# Fitting a nanobody to a ribosome-associated protein

How can one binder satisfy a surface that mixes oily side chains with charged ones? This site, on an HPF/RaiA family ribosome-associated protein from Aromatoleum, offers nonpolar groups to cover and polar groups that need partners if water is displaced. All structures and outcomes here are computed predictions, plausible but untested by experiment.

Target sequence: MEVLVEAPRRTASRLSKAIHARLRFALRRLGWLVPRAVVRLSEVERDAGDAGKRCEVRLNVVGTGDVVVAATSRDWLQSIDDALRSAARRLERKYRRVYAG

Starting nanobody: EVQLVESGGGLVQAGGSLRLSCVASGITLEYSANAWYRQPPGNERDWVATIRNSIRLYADSVKGRFTVSRDNAKNTLYLQMNSLEPEDTATYYCWDNDADIWGQGTLVTVSS

Predicted complex (target, then binder):
Amino acid sequence: MEVLVEAPRRTASRLSKAIHARLRFALRRLGWLVPRAVVRLSEVERDAGDAGKRCEVRLNVVGTGDVVVAATSRDWLQSIDDALRSAARRLERKYRRVYAG
Amino acid sequence: EVQLVESGGGLVQAGGSLRLSCVASGITLEYSANAWYRQPPGNERDWVATIRNSIRLYADSVKGRFTVSRDNAKNTLYLQMNSLEPEDTATYYCWDNDADIWGQGTLVTVSS
């Protein structure tokens, strides 16, 4: 699986290793169906008191359309974990429909 | 010391064939998923083919021309490349899912 992290330079440098490890764990069962994953981090403005750290995950899945999910939190690792959990669930559903008859 | 070692790359004329090999040591390829990727000069690494058990998956650009296979007794992954085109010029890498490791790559150059 080819993994691309798109983020502001300092954030990417600080979090890249953690993103790779968490992505690998989240997709440990079905990641072999995912030739490419893109994790995009961005800061967003929210209402007062809300977190503004958004993680978008795009999985390129062999033989089908992409899985695209996003999550936002006050903390980068929380938004990453939330997005990865959503991506893994969507990949699992897609697998059951297409490959696990 | 876990490693994958690719071989079989070289210079070939368009329309020609090559067979790439990837020998694994320190891990067992059986029951894992294995893949070939390629990186054209100055470009991102692209997926080529995946094998897991009896399942073989191919990128659209190589279907009908490339065949992925595995000899479990030799712990070796293969890529048979036929009808090679200049667009197939790249460094080819093998990958093992269970260990999440890459080989060093083998260069394939297809001349017109």
């Amino acid at each position: 699986m080819e993994v691309l992290v798109e983020a502001p330079r300092r954030t990417a440098s600080r979090l890249s290793k953690a993103i790779h490890a968490r992505l690998r764990f989240a997709l440990r069962r079905l990641g072999w169906l995912v030739p490419r994953a893109v994790v995009r981090l961005s800061e967003v403005e929210r209402d007062a008191g809300d977190a503004g750290k958004r993680c978008e995950v795009r999985l390129n899945v062999v033989g089908t359309g992409d899985v695209v999910v996003a999550a936002t939190s006050r903390d980068w690792l929380q938004s990453i974990d939330d997005a990865l959990r959503s991506a893994a669930r969507r990949l699992e559903r897609k697998y059951r429909r297409v490959y696990a008859g | 010391e876990v490693q994958l070692v690719e071989s079989g790359g070289g210079l070939v004329q368009a329309g020609g064939s090559l067979r790439l090999s990837c020998v694994a040591s320190g891990i067992t390829l059986e029951y894992s998923a294995n893949a070939w990727y390629r990186q054209p000069p100055g470009n991102e690494r692209d997926w080529v083919a995946t094998i897991r058990n009896s399942i073989r998956l191919y990128a659209d650009s190589v279907k009908g021309r490339f065949t992925v296979s595995r000899d479990n007794a030799k712990n070796t992954l293969y890529l048979q490349m036929n009808s090679l085109e200049p667009e197939d010029t790249a460094t080819y890498y093998c990958w093992d899912n269970d260990a999440d490791i890459w080989g060093q790559g083998t260069l394939v150059t297809v001349s017109s």

Numbering runs sequentially along each chain, without an antibody numbering scheme. Changes are always in the binder, and target residues are marked as such. Each variant is built on and compared with the reference, the best design so far.

## 1. Position 57

Leu57, in the CDR2 loop, rests against target Val62. Is isoleucine in its place predicted to strengthen or weaken binding?

It is predicted to weaken it. Ile57 adds target Tyr99, but Ile55 leaves target Trp32, and hydrogen bonds from Tyr37 and Asn97 disappear. Branching beside the backbone may disturb the fit.

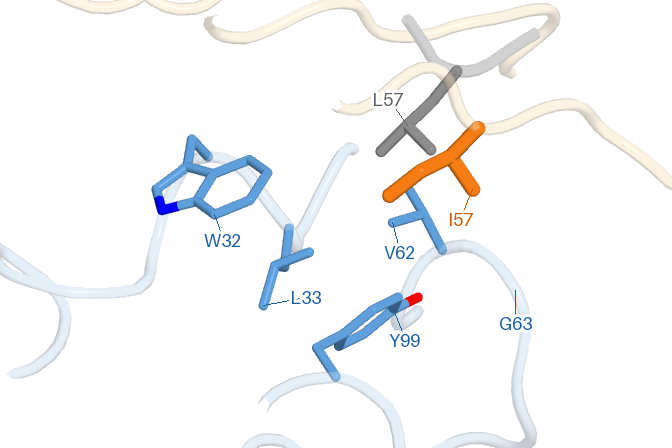
Isoleucine (orange) in place of Leu57 (gray), with target Trp32, Leu33, Val62 and Tyr99 (blue). The close-ups each come from a single predicted structure, whose polar contacts are dashed; the text follows the consensus of the predictions, so the two can differ.

## 2. Position 97

Asn97, in CDR3, makes a backbone hydrogen bond to target Arg24. What verdict would you give tryptophan in its place?

Favourable; predicted binding goes up, and this becomes the reference. Trp97 keeps the bond and lies against target Met1, Arg24, Leu27, Arg28, Gly31 and Trp32. Its broad ring probably covers surface that asparagine leaves exposed.

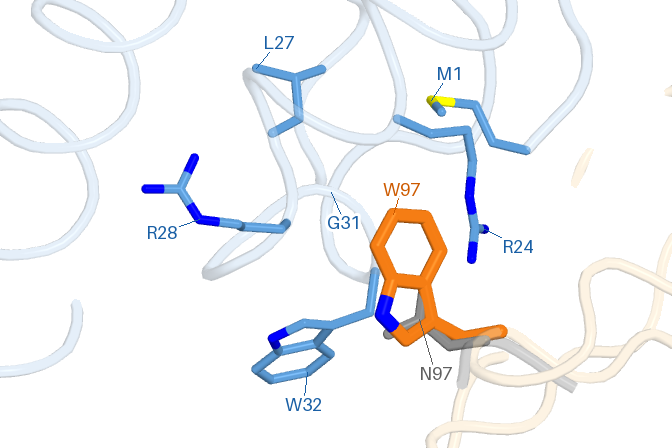
Tryptophan in place of Asn97, with target Met1, Arg24, Leu27, Arg28, Gly31 and Trp32.

## 3. Positions 52 and 57

In CDR2, Arg52 touches target Trp32 and Leu57 touches target Val62. Would tryptophan in place of Arg52, with threonine in place of Leu57, bind better or worse?

Far worse, by prediction. No reliable bound arrangement emerges, so contacts cannot explain the result or single out either change.

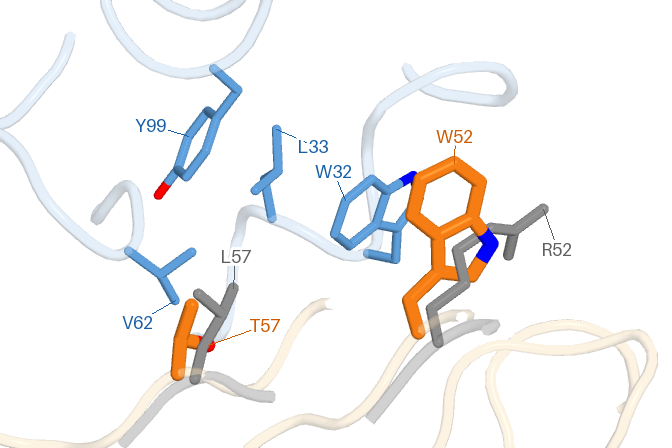
Tryptophan in place of Arg52 and threonine in place of Leu57, with target Trp32, Leu33, Val62 and Tyr99.

## 4. Position 52

Imagine only tyrosine in place of Arg52, which lies against target Trp32. How would affinity compare?

Predicted affinity is comparable, so the reference stands. Tyr52 also meets target Trp32, suggesting that this contact does not require a positive charge.

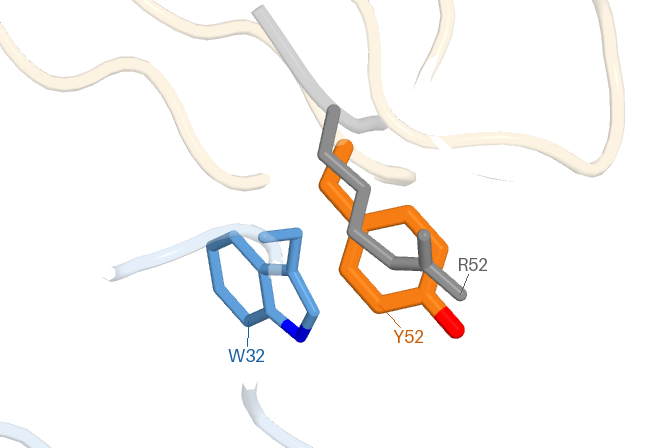
Tyrosine in place of Arg52, with target Trp32.

## 5. Positions 50 and 95

Thr50 in CDR2 grazes target Trp32, and Trp95 in CDR3 contacts target Met1. Does valine in place of both undermine the reference?

Yes, predicted binding falls. Val50 still only grazes, while Val95 loses steady contact. Valine may be too short at 95, though the changes are not tested separately.

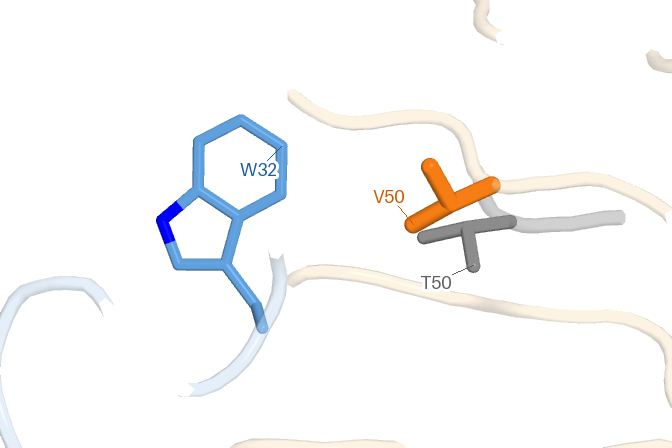
Valine in place of Thr50, with target Trp32.

## 6. Position 98

Asp98, in CDR3, only brushes target Arg24. Is asparagine in its place predicted to strengthen or weaken binding?

Neither; predicted binding stays about the same, and Asp98 remains. The contact is still marginal, so the negative charge probably contributes little.

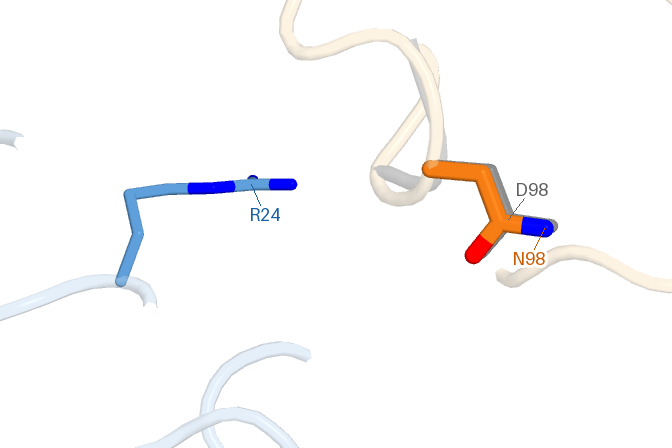
Asparagine in place of Asp98, with target Arg24.

## 7. Position 98

What verdict would you give the longer glutamine in place of Asp98, at the fringe of target Arg24?

Neutral; predicted binding is flat, and the reference holds. Gln98 gains a backbone hydrogen bond to target Arg24 and Leu57 reaches target Tyr99, but Tyr37 loses its bond to target Met1. These may cancel.

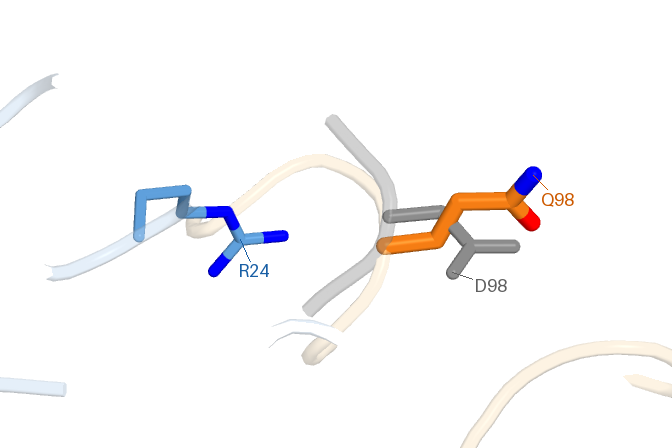
Glutamine in place of Asp98, with target Arg24.

## 8. Positions 52 and 97

Arg52 meets target Trp32, while Trp97 spans target Met1 and the helix from Arg24 to Trp32. Would isoleucine in place of Arg52, with tyrosine in place of Trp97, bind better or worse?

Worse, by prediction. Ile52 keeps its contact, but Tyr97 touches only target Gly31 and Trp32. The binder shifts, breaking the salt bridge from Glu44 to target Arg36. The smaller ring is a plausible cause, though isoleucine may contribute.

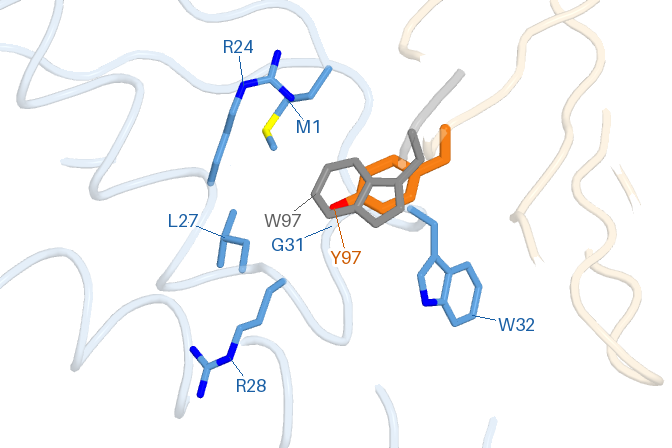
Tyrosine in place of Trp97, with target Met1, Arg24, Leu27, Arg28, Gly31 and Trp32.

## 9. Positions 53 and 57

Asn53, in CDR2, has no lasting contact, and Leu57 touches target Val62. Imagine glycine in place of Asn53 and phenylalanine in place of Leu57. How would affinity compare?

Predicted affinity is higher, making this the new reference. Phe57 reaches target Trp32, Leu33, Val62 and Tyr99, a nonpolar cluster that should suit a flat ring. Gly53 makes no steady contact but could help the loop bend, so credit remains uncertain.

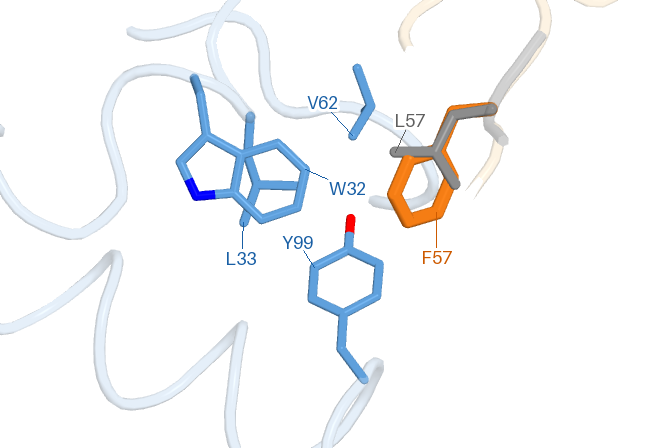
Phenylalanine in place of Leu57, with target Trp32, Leu33, Val62 and Tyr99.

## 10. Positions 52 and 57

Arg52 touches target Trp32, and Phe57 covers the cluster. Does glutamine in place of Arg52, with valine in place of Phe57, undermine the reference?

Yes, modelled binding weakens. Gln52 retains its contact, but Val57 reaches only target Val62. Lost coverage may matter, even though Ile55 picks up target Tyr99.

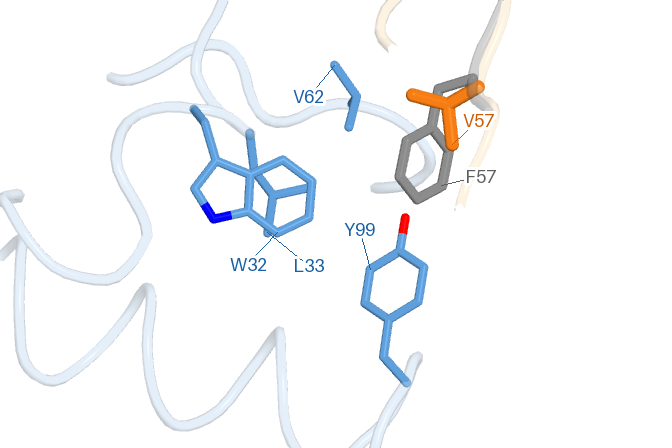
Valine in place of Phe57, with target Trp32, Leu33, Val62 and Tyr99.

## 11. Positions 57 and 97

Phe57 covers the target's cluster and Trp97 its helix. Is asparagine in place of Phe57, with phenylalanine in place of Trp97, predicted to strengthen or weaken binding?

It is predicted to weaken it. Asn57 keeps only target Val62, and Phe97 only target Arg28, Gly31 and Trp32. Either shrunken footprint could be responsible.

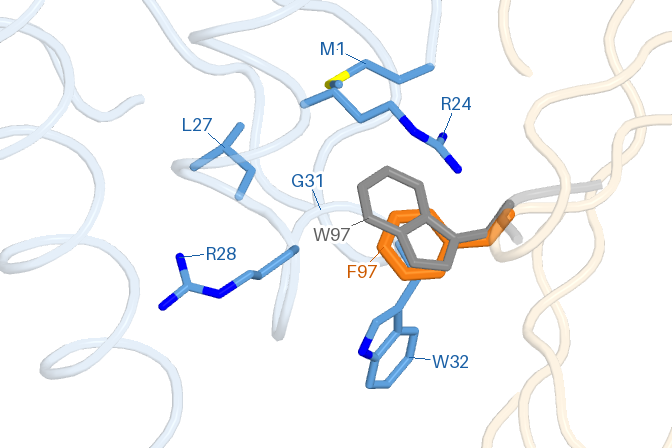
Phenylalanine in place of Trp97, with target Met1, Arg24, Leu27, Arg28, Gly31 and Trp32.

## 12. Position 55

Ile55, in CDR2, has no consistent target contact in this reference. What verdict would you give proline in its place?

Unfavourable; predicted binding goes down. Pro55 also lacks steady contact, and Asp100 loses a hydrogen bond to target His20. Local contacts do not explain this, but proline's rigid backbone may distort the loop.

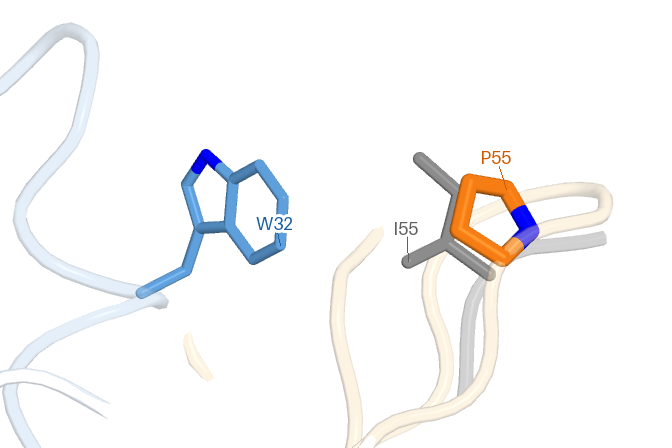
Proline in place of Ile55, with target Trp32.

## 13. Positions 52 and 57

Arg52 and Phe57 both touch target Trp32, with Phe57 extending across the cluster. Would lysine in place of Arg52, with methionine in place of Phe57, bind better or worse?

Predicted binding is worse. Lys52 keeps target Trp32, but Met57 loses it while retaining the remaining cluster. A flexible chain may fit less snugly than a ring, though lysine could share the blame.

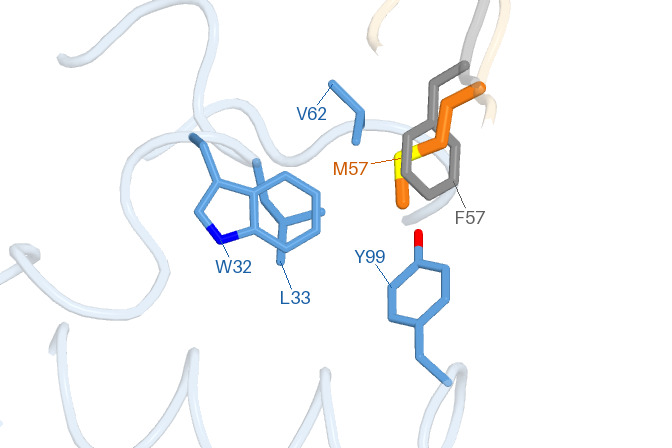
Methionine in place of Phe57, with target Trp32, Leu33, Val62 and Tyr99.

## 14. Positions 55 and 97

Ile55 lacks a steady partner, while Trp97 lies along the target helix. Imagine leucine in place of Ile55 and threonine in place of Trp97. How would affinity compare?

Predicted affinity is far lower. Leu55 skims target Trp32, which is also all that Thr97 touches. Losing the large ring is the likelier cause, although it is not isolated here.

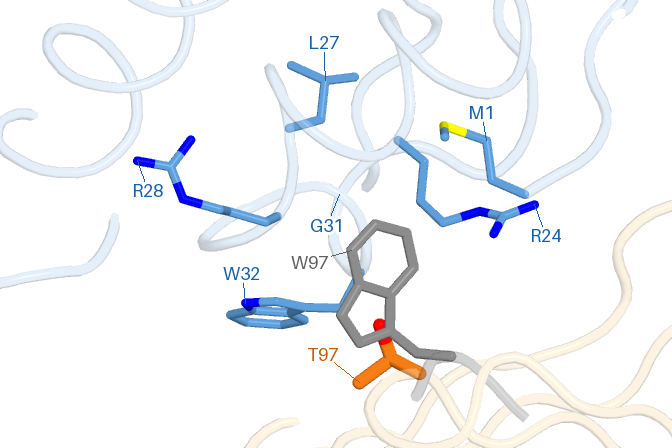
Threonine in place of Trp97, with target Met1, Arg24, Leu27, Arg28, Gly31 and Trp32.

## 15. Position 55

Does valine in place of Ile55, which makes no regular contact, undermine the reference?

No, predicted binding keeps pace, and Ile55 stays. Val55 touches target Tyr99, apparently too peripheral a contact to matter.

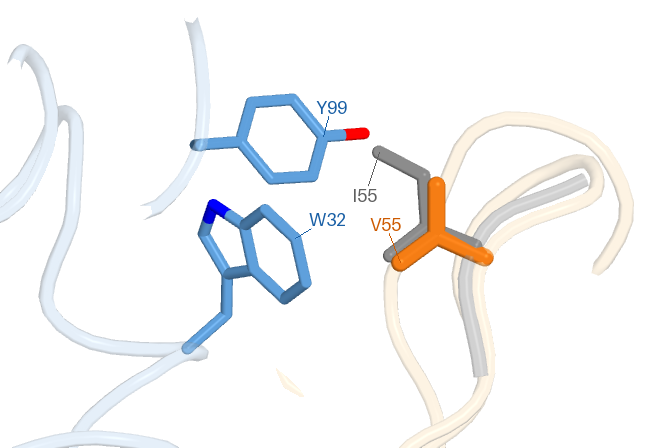
Valine in place of Ile55, with target Trp32 and Tyr99.

## 16. Position 57

Phe57 contacts target Trp32, Leu33, Val62 and Tyr99. Is tryptophan in its place predicted to strengthen or weaken binding?

It is predicted to weaken it. Trp57 loses target Trp32 and Leu33, and Thr50 also leaves target Trp32. The double ring is probably too bulky to settle in.

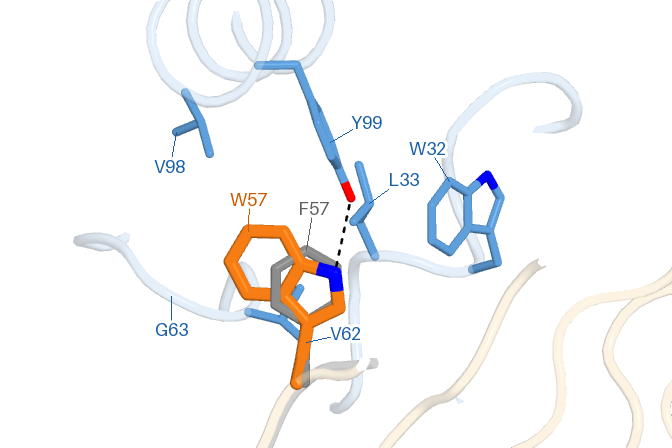
Tryptophan in place of Phe57, with target Trp32, Leu33, Val62, Val98 and Tyr99.

## 17. Position 95

Trp95 rests on target Met1. What verdict would you give tyrosine in its place?

Favourable; predicted binding rises, and the change joins the reference. Tyr95 keeps that packing and hydrogen bonds to target Arg24 and the target Met1 backbone. Its hydroxyl likely supplies polar pairing that outweighs Trp97 slipping off target Leu27.

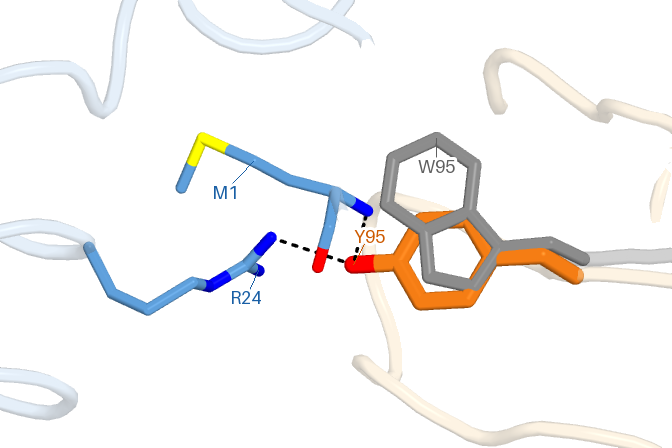
Tyrosine in place of Trp95, with target Met1 and Arg24.

## 18. Position 57

Would tyrosine in place of Phe57, which covers the nonpolar cluster, bind better or worse?

Neither; the prediction is about the same, so Phe57 stays. Tyr57 touches the same residues, suggesting that ring shape matters and the hydroxyl is merely tolerated.

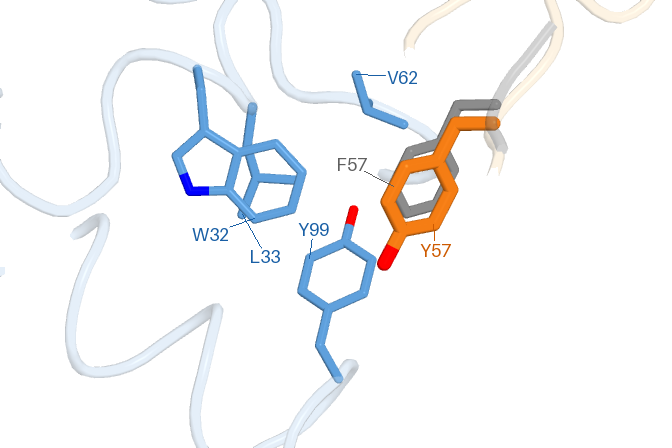
Tyrosine in place of Phe57, with target Trp32, Leu33, Val62 and Tyr99.

## 19. Position 97

Trp97 now contacts target Met1, Arg24, Gly31 and Trp32. Imagine leucine in its place. How would affinity compare?

Predicted affinity is far lower. Leu97 keeps the backbone hydrogen bond but no longer packs against target Met1 or Arg24. Tyr95 loses its bond to target Arg24, and Ala33 leaves target Trp32. Being nonpolar seems insufficient without tryptophan's breadth.

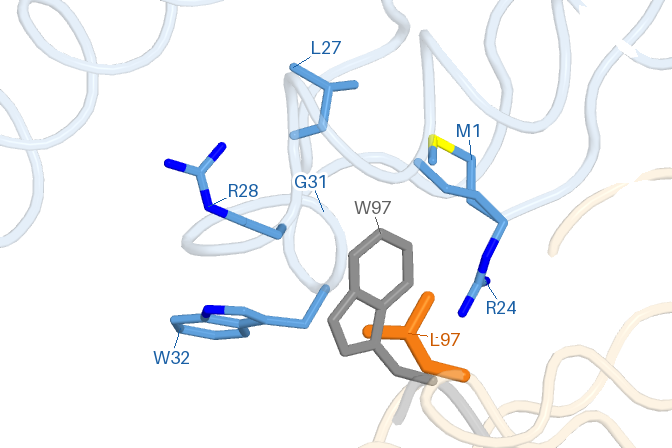
Leucine in place of Trp97, with target Met1, Arg24, Leu27, Arg28, Gly31 and Trp32.

## What this target wants

The best design is variant 17, carrying Gly53, Phe57, Tyr95 and Trp97. It is predicted to bind far better than the starting nanobody, with a confidently modelled interface.

Final nanobody: EVQLVESGGGLVQAGGSLRLSCVASGITLEYSANAWYRQPPGNERDWVATIRGSIRFYADSVKGRFTVSRDNAKNTLYLQMNSLEPEDTATYYCYDWDADIWGQGTLVTVSS

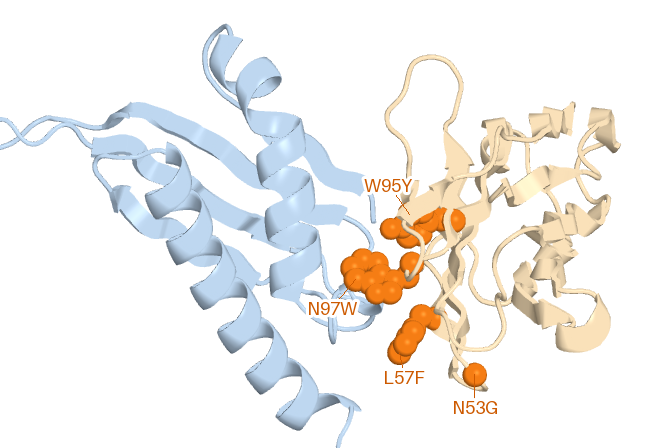
The final complex, with the target pale blue, the binder pale orange and changed side chains as orange spheres.

The predictions favour tryptophan at 97 to span target Met1 and the helix, phenylalanine or tyrosine at 57 to cover the cluster around target Val62, and tyrosine at 95 to hydrogen bond with target Met1 and Arg24.

Unchanged binder residues complete the modelled interface. Tyr37 and Trp47 meet target Pro35, while Ala33 and Arg52 flank target Trp32. Salt bridges join Glu44 to target Arg36, Arg45 to target Glu2, and Asp100 to target Arg24.

There appears to be room for tyrosine at 52, valine at 55 and amides at 98. The predictions argue against smaller side chains at 97, tryptophan or non-aromatic residues at 57, proline at 55 and, less certainly, valine at 95.